# Mutating a minibinder against a HypC-family chaperone

The target is a HypC/HybG/HupF family hydrogenase formation chaperone from the Parcubacteria group: MCLAIPKQVISVKKDSVTVKSSGGRQAVATLEPVKKGDWVLTQNNVIIRKISQKQAKEINSLLRNTK

The starting design is a 94-residue minibinder: SPSFYRVFKLILKFFEPLDTFTLEDGTKVKLLKNGTNKKVKLNGKDKYVTALAIEAYSDGKPMPALLLHYSDKPVDDKELKEVAKKAVKEMLAQ

Predicted complex (target, then binder):
Amino acid sequence: MCLAIPKQVISVKKDSVTVKSSGGRQAVATLEPVKKGDWVLTQNNVIIRKISQKQAKEINSLLRNTK
Amino acid sequence: SPSFYRVFKLILKFFEPLDTFTLEDGTKVKLLKNGTNKKVKLNGKDKYVTALAIEAYSDGKPMPALLLHYSDKPVDDKELKEVAKKAVKEMLAQ
Repeated sequence: MCLAIPKQVISVKKDSVTVKSSGGRQAVATLEPVKKGDWVLTQNNVIIRKISQKQAKEINSLLRNTK
Repeated sequence: SPSFYRVFKLILKFFEPLDTFTLEDGTKVKLLKNGTNKKVKLNGKDKYVTALAIEAYSDGKPMPALLLHYSDKPVDDKELKEVAKKAVKEMLAQ
């Protein structure tokens, strides 16, 4: 069962977007326009949605508390 | 895991309902979508991508799934429903 994970956009190039998380940097495709600093939900190698920082913190907090 | 399902429900808030249906074996399926038929470049090739969320119930137990559907042509809702049915049947077979 695969989850979408919040990550932060660190660069936007013509044909690629780079996001970061605690696991490092990742090149991704995107379903919608994004800019550096945006928080996003990422599934596999695709950004599926922009989210707020507050939403990202809430989701990440729940993921850290998974047993 | 209860924590995993709580995360799934939060993620579902970003998806739009598409359909609700019941499989022949009685499994109830709730299908949602996000970013329908978005054109992206994967490995140098243009593809259409649709993000799907599936909430299936078998014997009252939820079986959540998130998946990306890739296609060479735009898909309609009928095709997305068939994709979801196949995915649920695969989950039930495990």

The site is largely hydrophobic. The binder's first helix lies against the target's N-terminal M1, L3 and A4 and its helical residues, including I59, L62 and L63. The binder's strands cover target L31, Q43, V46 and I48. All structures and outcomes here are computational predictions, and none has been measured.

Each step mutates the binder and is compared with the baseline, the best design so far.

## Step 1: G35→Q + K47→Y

Q: G35 in strand 2 grazes target L31, while K47 in strand 4 has no steady target contact. What do larger side chains do?

A: The design ranks higher and becomes the baseline. Q35 packs against target L31 and hydrogen-bonds to target E32 and the I48 backbone, while binder N34 loses its bond to that backbone. Glutamine's reach probably helps, though the mutations are not tested separately.

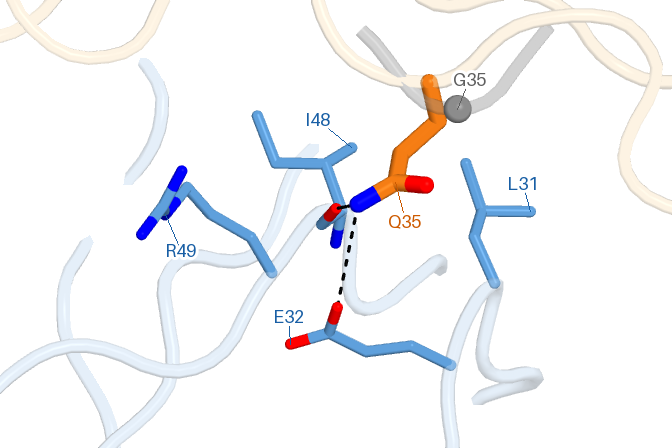
G35→Q beside target L31, E32, I48 and R49, with the old residue gray, the new orange and the target's residues blue. Throughout, dashed lines are the polar contacts of just the one model drawn; the text follows the consensus of the predictions, so the two can differ.

## Step 2: V7→I + Y57→V

Q: V7 in helix 1 rests on target L3, L62 and L63, and Y57 in strand 4 lies off the interface. How does this pair fare?

A: The ranking hardly moves, so the baseline stays. I7 meets the same leucines, apparently adding little. Binder N34 regains its bond to target I48, while Q35 loses its bond to target E32.

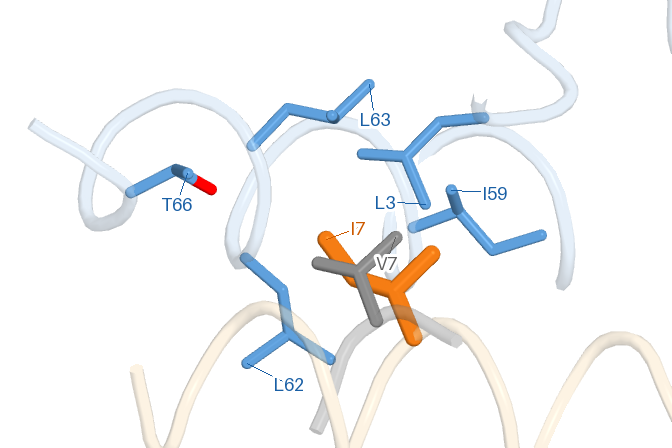
V7→I with target L3, I59, L62, L63 and T66.

## Step 3: S3→A + V7→L

Q: In helix 1, S3 touches target T66 and V7 meets target L3, L62 and L63. What follows from alanine and leucine?

A: The modelled interface deteriorates, and both are dropped. A3 only brushes target N65 and T66, L7 adds target I59, and binder Q35 loses its bond to the target I48 backbone. Either the missing hydroxyl or leucine's shape could be responsible.

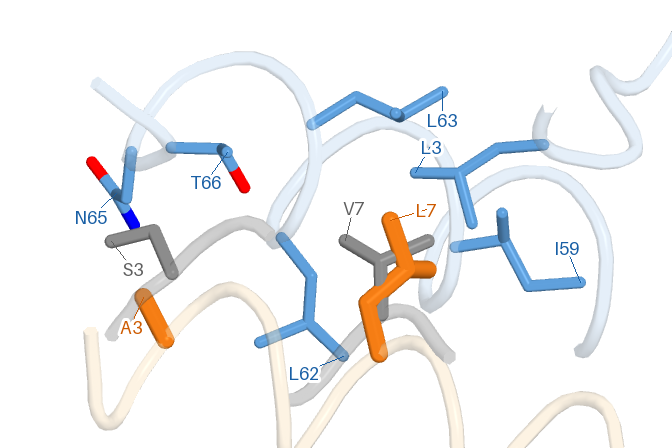
S3→A + V7→L with target L3, I59, L62, L63, N65 and T66.

## Step 4: S3→E + F15→Y

Q: S3 contacts target T66, and the loop residue F15 leans on target I48. What comes of adding a charge and a hydroxyl?

A: The pair is predicted to stabilize the complex greatly and enters the baseline. E3 spans target N65 and T66, Y15 only skims target Q43 and I48, and binder N34 and Q35 now pack against that isoleucine. Glutamate's reach or a better-seated strand may contribute, but neither mutation can be credited alone.

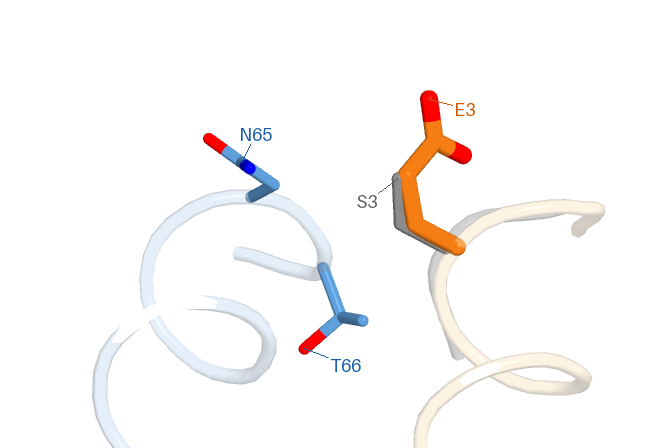
S3→E with target N65 and T66.

## Step 5: R6→Y

Q: R6 in helix 1 lies against target L62. Does an aromatic ring change anything?

A: The design ranks about level and is not kept. Y6 also touches target L62, suggesting that a ring and arginine's aliphatic stem cover it comparably.

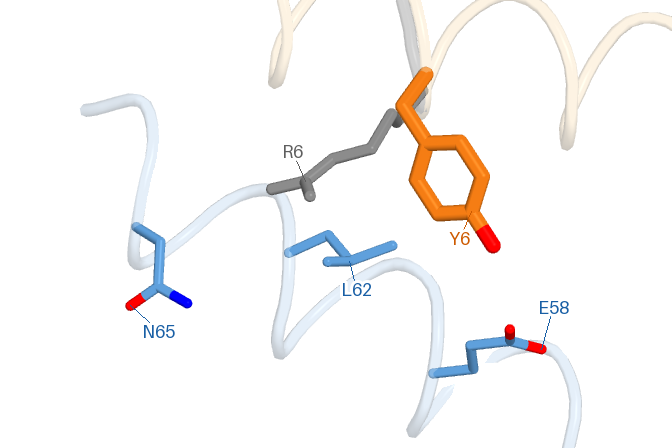
R6→Y with target E58, L62 and N65.

## Step 6: F4→L + L68→N

Q: F4 in helix 1 covers target M1 and L3, and L68 in strand 5 covers target Q43, V46 and I48. How do the replacements compare?

A: The design is far inferior by the score and is discarded. L4 touches target T66 instead. N68 trades its packing for hydrogen bonds to target Q43, and the backbone bond to Q43 shifts from binder L66 to L52. The new polar contacts probably cannot repay the hydrophobic packing lost across these positions.

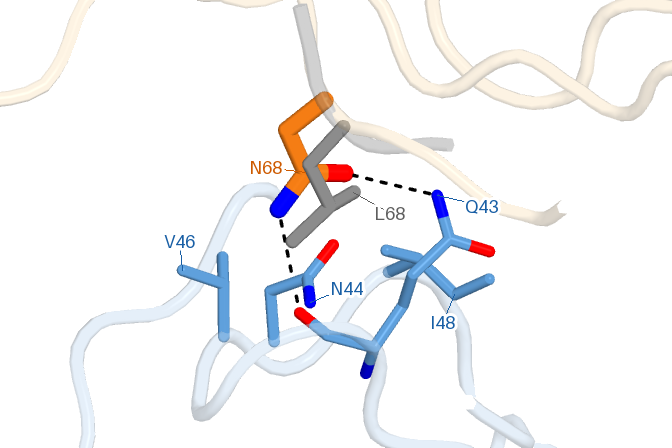
L68→N with target Q43, N44, V46 and I48.

## Step 7: V7→I

Q: In this baseline, V7 contacts target L62 and L63. What does isoleucine do alone?

A: Predicted stability is essentially unchanged, and valine stays. I7 has the same partners, so its extra carbon seems to gain nothing.

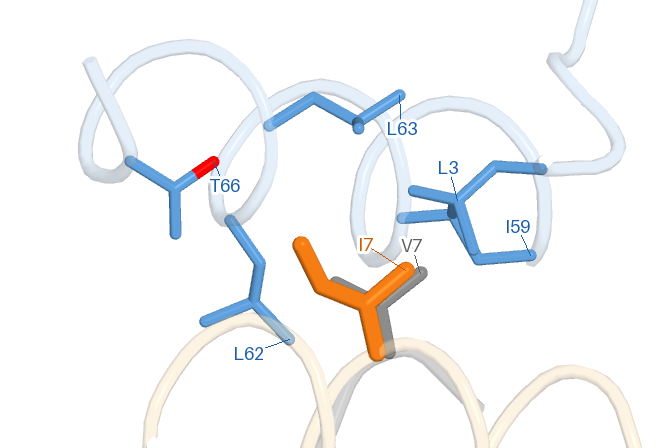
V7→I near target L3, I59, L62, L63 and T66.

## Step 8: F14→T

Q: F14 in helix 1 spreads over target L41, R49, I51, Q55 and I59. What happens with a small polar residue?

A: The design ranks about the same, and F14 is retained. The ring's packing disappears, but the T14 backbone and binder N34 hydrogen-bond to target R49, which may compensate.

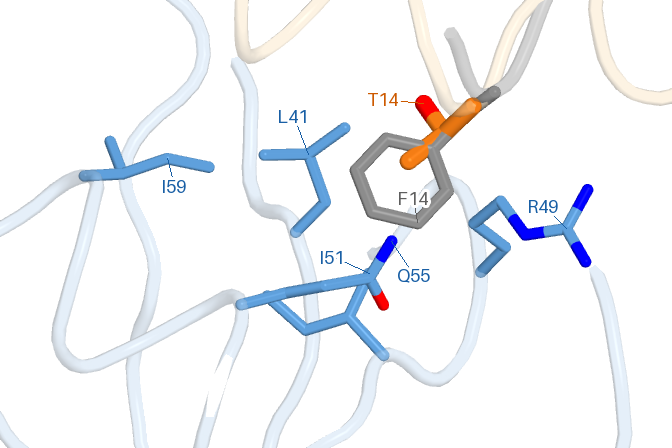
F14→T with target L41, R49, I51, Q55 and I59.

## Step 9: Y15→M

Q: The loop residue Y15 lightly touches target Q43 and I48. How does methionine fare?

A: It ranks far lower and is rejected. No reliable binding arrangement emerges. Tyrosine's light contacts do not explain this, but since phenylalanine also supports a complex, an aromatic ring may help shape the loop.

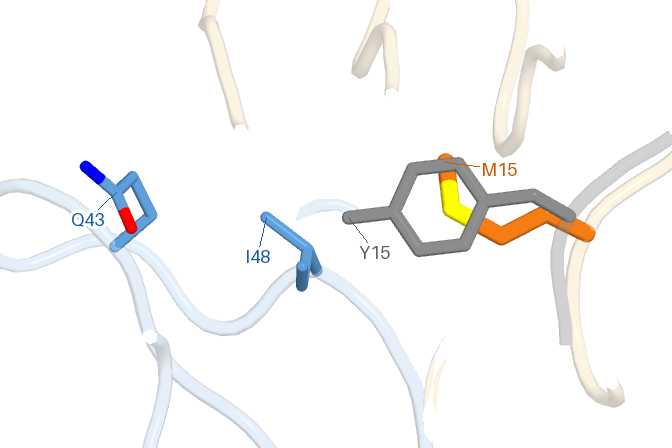
Y15→M with target Q43 and I48.

## Step 10: N34→S

Q: N34 in strand 2 sits against target I48. What does shortening it do?

A: The modelled interface improves, and S34 joins the baseline. Serine only grazes target I48 and R49, while binder I11 gains target L41 and binder E3 loses target N65. A smaller residue may let the surrounding surfaces settle together.

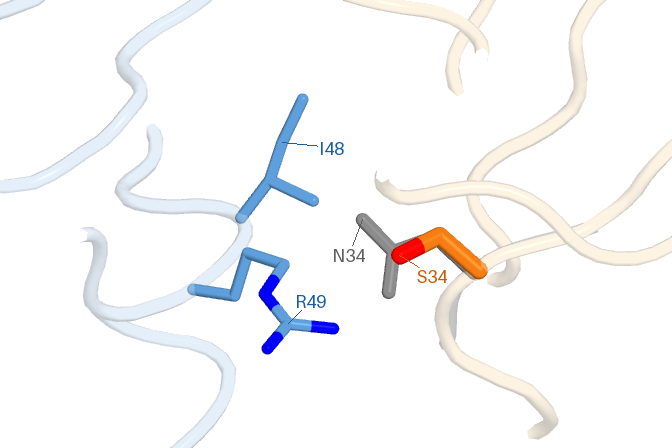
N34→S with target I48 and R49.

## Step 11: Y15→M + L42→I

Q: Y15 brushes target Q43 and I48, and L42 in strand 3 contacts target A29. What if both change?

A: The result is expected to be a much weaker binder and is set aside. It cannot be placed confidently on the target. Y15→M does this alone, so the effect of I42 is unknown.

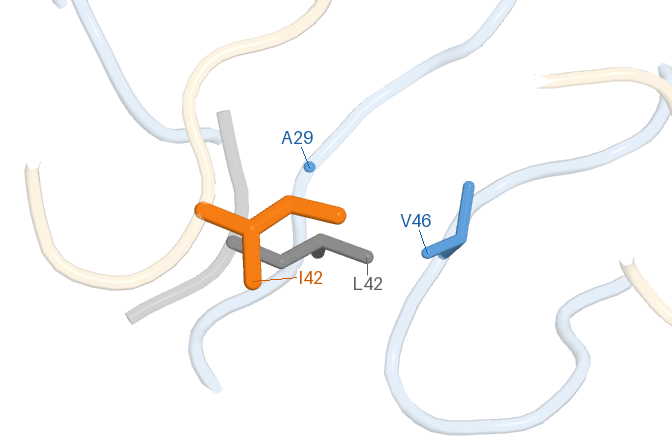
L42→I with target A29 and V46.

## Step 12: V40→A + Y70→I

Q: V40 in strand 3 skims target A29, T30 and L31, and Y70 in strand 5 skims target V46. Does trimming them matter?

A: The score is much the same, and the baseline holds. A40 keeps the faint contacts and I70 has no steady partner, suggesting that both positions are peripheral.

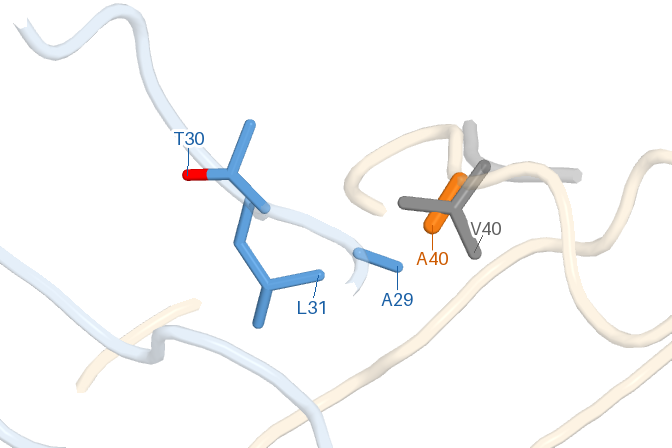
V40→A with target A29, T30 and L31.

## Step 13: Q35→Y

Q: Q35 packs against target L31 and I48 and hydrogen-bonds to target E32 and the I48 backbone. What does tyrosine do here?

A: It is predicted to destabilize the complex severely, so Q35 stays. The model finds no dependable pose. Since even glycine allows a complex, the rigid ring's bulk is a likelier cause than lost hydrogen bonds alone.

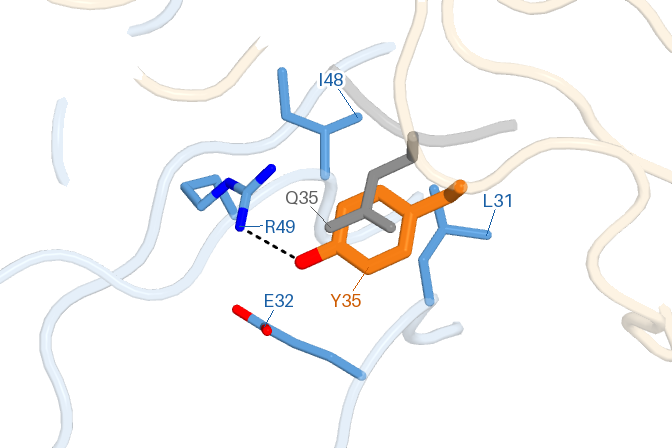
Q35→Y with target L31, E32, I48 and R49.

## Step 14: P2→S + M63→L

Q: Neither P2 in helix 1 nor M63 in strand 5 steadily touches the target. What is the effect of replacing them?

A: The design ties with the baseline and is not adopted. The new residues also stay off the interface, which probably explains why.

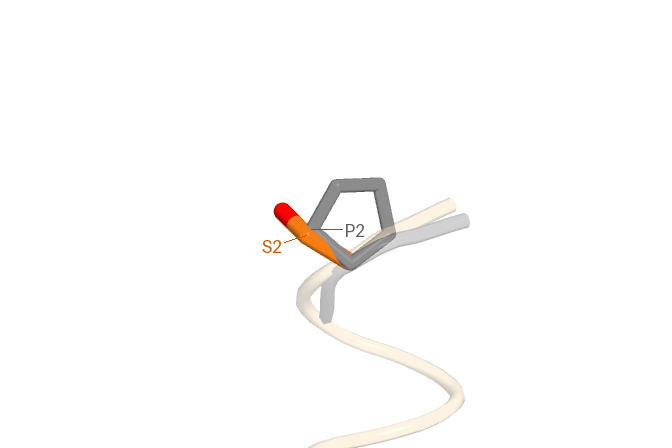
P2→S, with no target residue near enough to draw.

## Step 15: F14→S + D77→E

Q: F14 now covers target R49, I51 and Q55, while D77 in helix 2 has no steady target partner. How does the pair rank?

A: It ranks far lower, and neither mutation is kept. S14 touches target R49, bonds to it through its own backbone, and hydrogen-bonds to target Q55. E77 stays off the interface. Threonine is tolerated in step 8, so ring loss alone is an incomplete explanation. Serine's missing methyl, the changed baseline or E77 could matter.

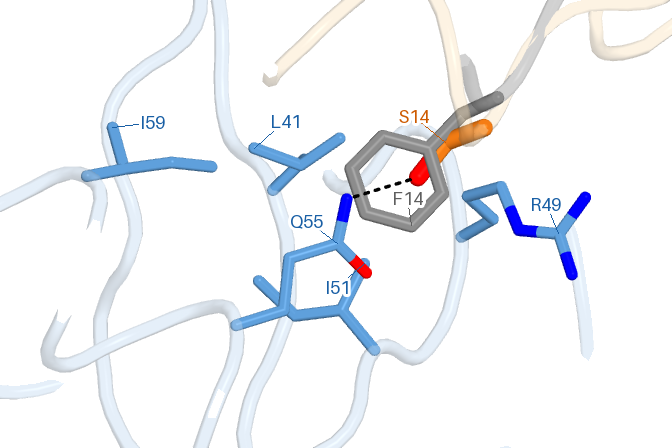
F14→S with target L41, R49, I51, Q55 and I59.

## Step 16: V7→I + L92→K

Q: V7 meets target L3, L62 and L63, and L92 in helix 2 lies outside the interface. What do these mutations bring?

A: Expected binding is about equal, leaving the baseline in place. I7 keeps target L62 and L63 but loses L3, and K92 finds no partner. The remaining packing apparently suffices.

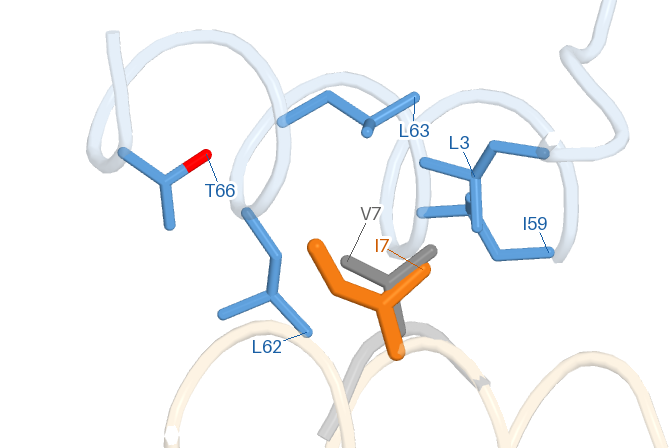
V7→I beside target L3, I59, L62, L63 and T66.

## Step 17: S34→E + V49→L

Q: S34 grazes target I48 and R49, and V49 in strand 4 rests on target L31. What happens when both grow?

A: The modelled interface deteriorates sharply, and the pair is dropped. No trustworthy pose remains to inspect. Crowding at binder position 34 would fit serine's advantage over asparagine, but the added charge or L49 could also be responsible.

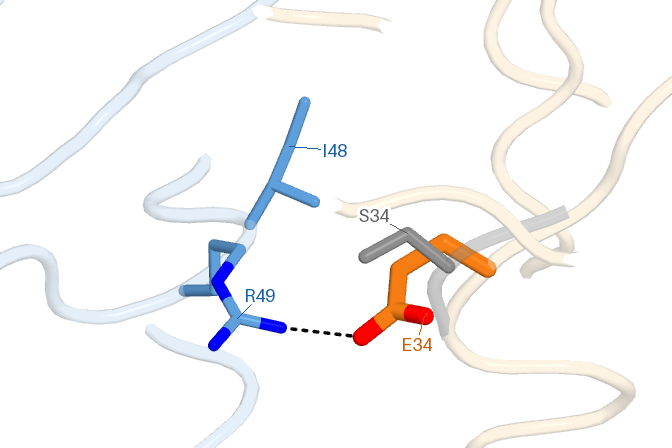
S34→E with target I48 and R49.

## Step 18: V7→I

Q: V7 contacts target L3, L62 and L63. How does isoleucine alone fare with binder S34 present?

A: It ranks neither clearly higher nor lower, and V7 remains. Binder I7 and F4 lose target L3 while binder R6 gains target L62, shifts that seem to matter little overall.

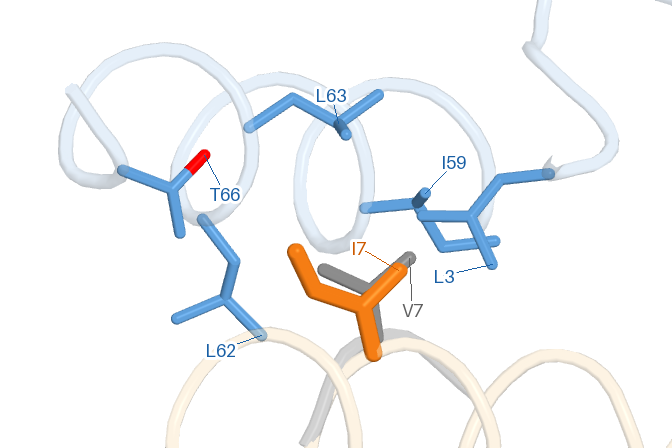
V7→I among target L3, I59, L62, L63 and T66.

## Step 19: L67→H + L68→I

Q: In strand 5, L67 brushes target Q43 and L68 covers target Q43, V46 and I48. What do histidine and isoleucine do?

A: The design is expected to be a far weaker binder and is not kept. H67 still only brushes target Q43, I68 misses target V46, and binder I11 loses target L41. Lost V46 packing, also seen with N68, is a plausible cause, though H67 may contribute.

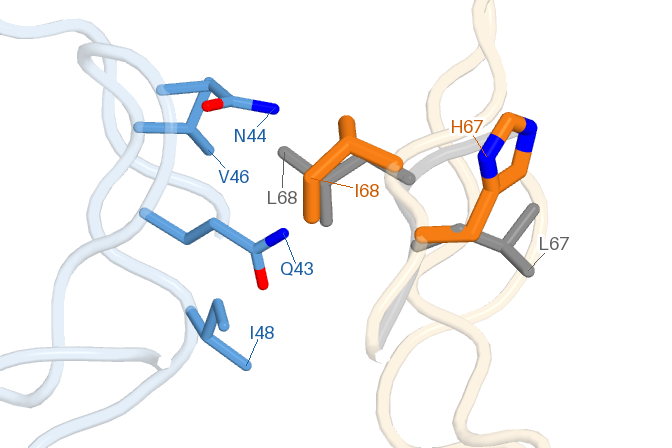
L67→H + L68→I with target Q43, N44, V46 and I48.

## The best design: S3→E + F15→Y + N34→S + G35→Q + K47→Y

The baseline set in step 10 is the overall best and ranks far higher than the start, with a confidently predicted interface.

Its sequence is: SPEFYRVFKLILKFYEPLDTFTLEDGTKVKLLKSQTNKKVKLNGKDYYVTALAIEAYSDGKPMPALLLHYSDKPVDDKELKEVAKKAVKEMLAQ

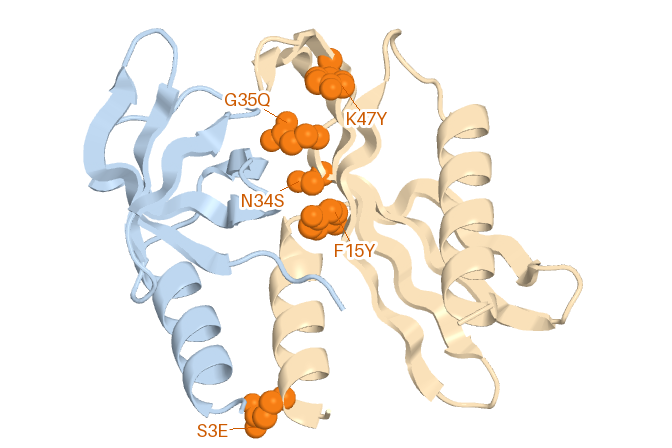
The final complex, with the target pale blue, the binder pale orange and side chains that differ from the start as orange spheres.

## What this target wants

The predictions favor a hydrophobic face on the binder's first helix, with F4, V7, L10, I11 and F14 covering the target's N-terminus, helix and neighboring residues. On the binder's strands, K38 and V49 meet target L31, L42 meets target A29, L66 makes a backbone bond to target Q43, and L68 reaches target V46 and I48.

They also favor glutamine at binder position 35, bonding to target E32 and the I48 backbone, with a small serine at 34 and an aromatic residue at 15. Binder E3 and Y15 are supported as a pair. Isoleucine at 7, tyrosine at 6 and threonine at 14 are tolerated without gain.

The clearest things to avoid in the binder are methionine at 15 and tyrosine at 35. Replacing F4 or L68, or introducing L7, S14 or E34, also looks risky, although that evidence comes only from paired mutations.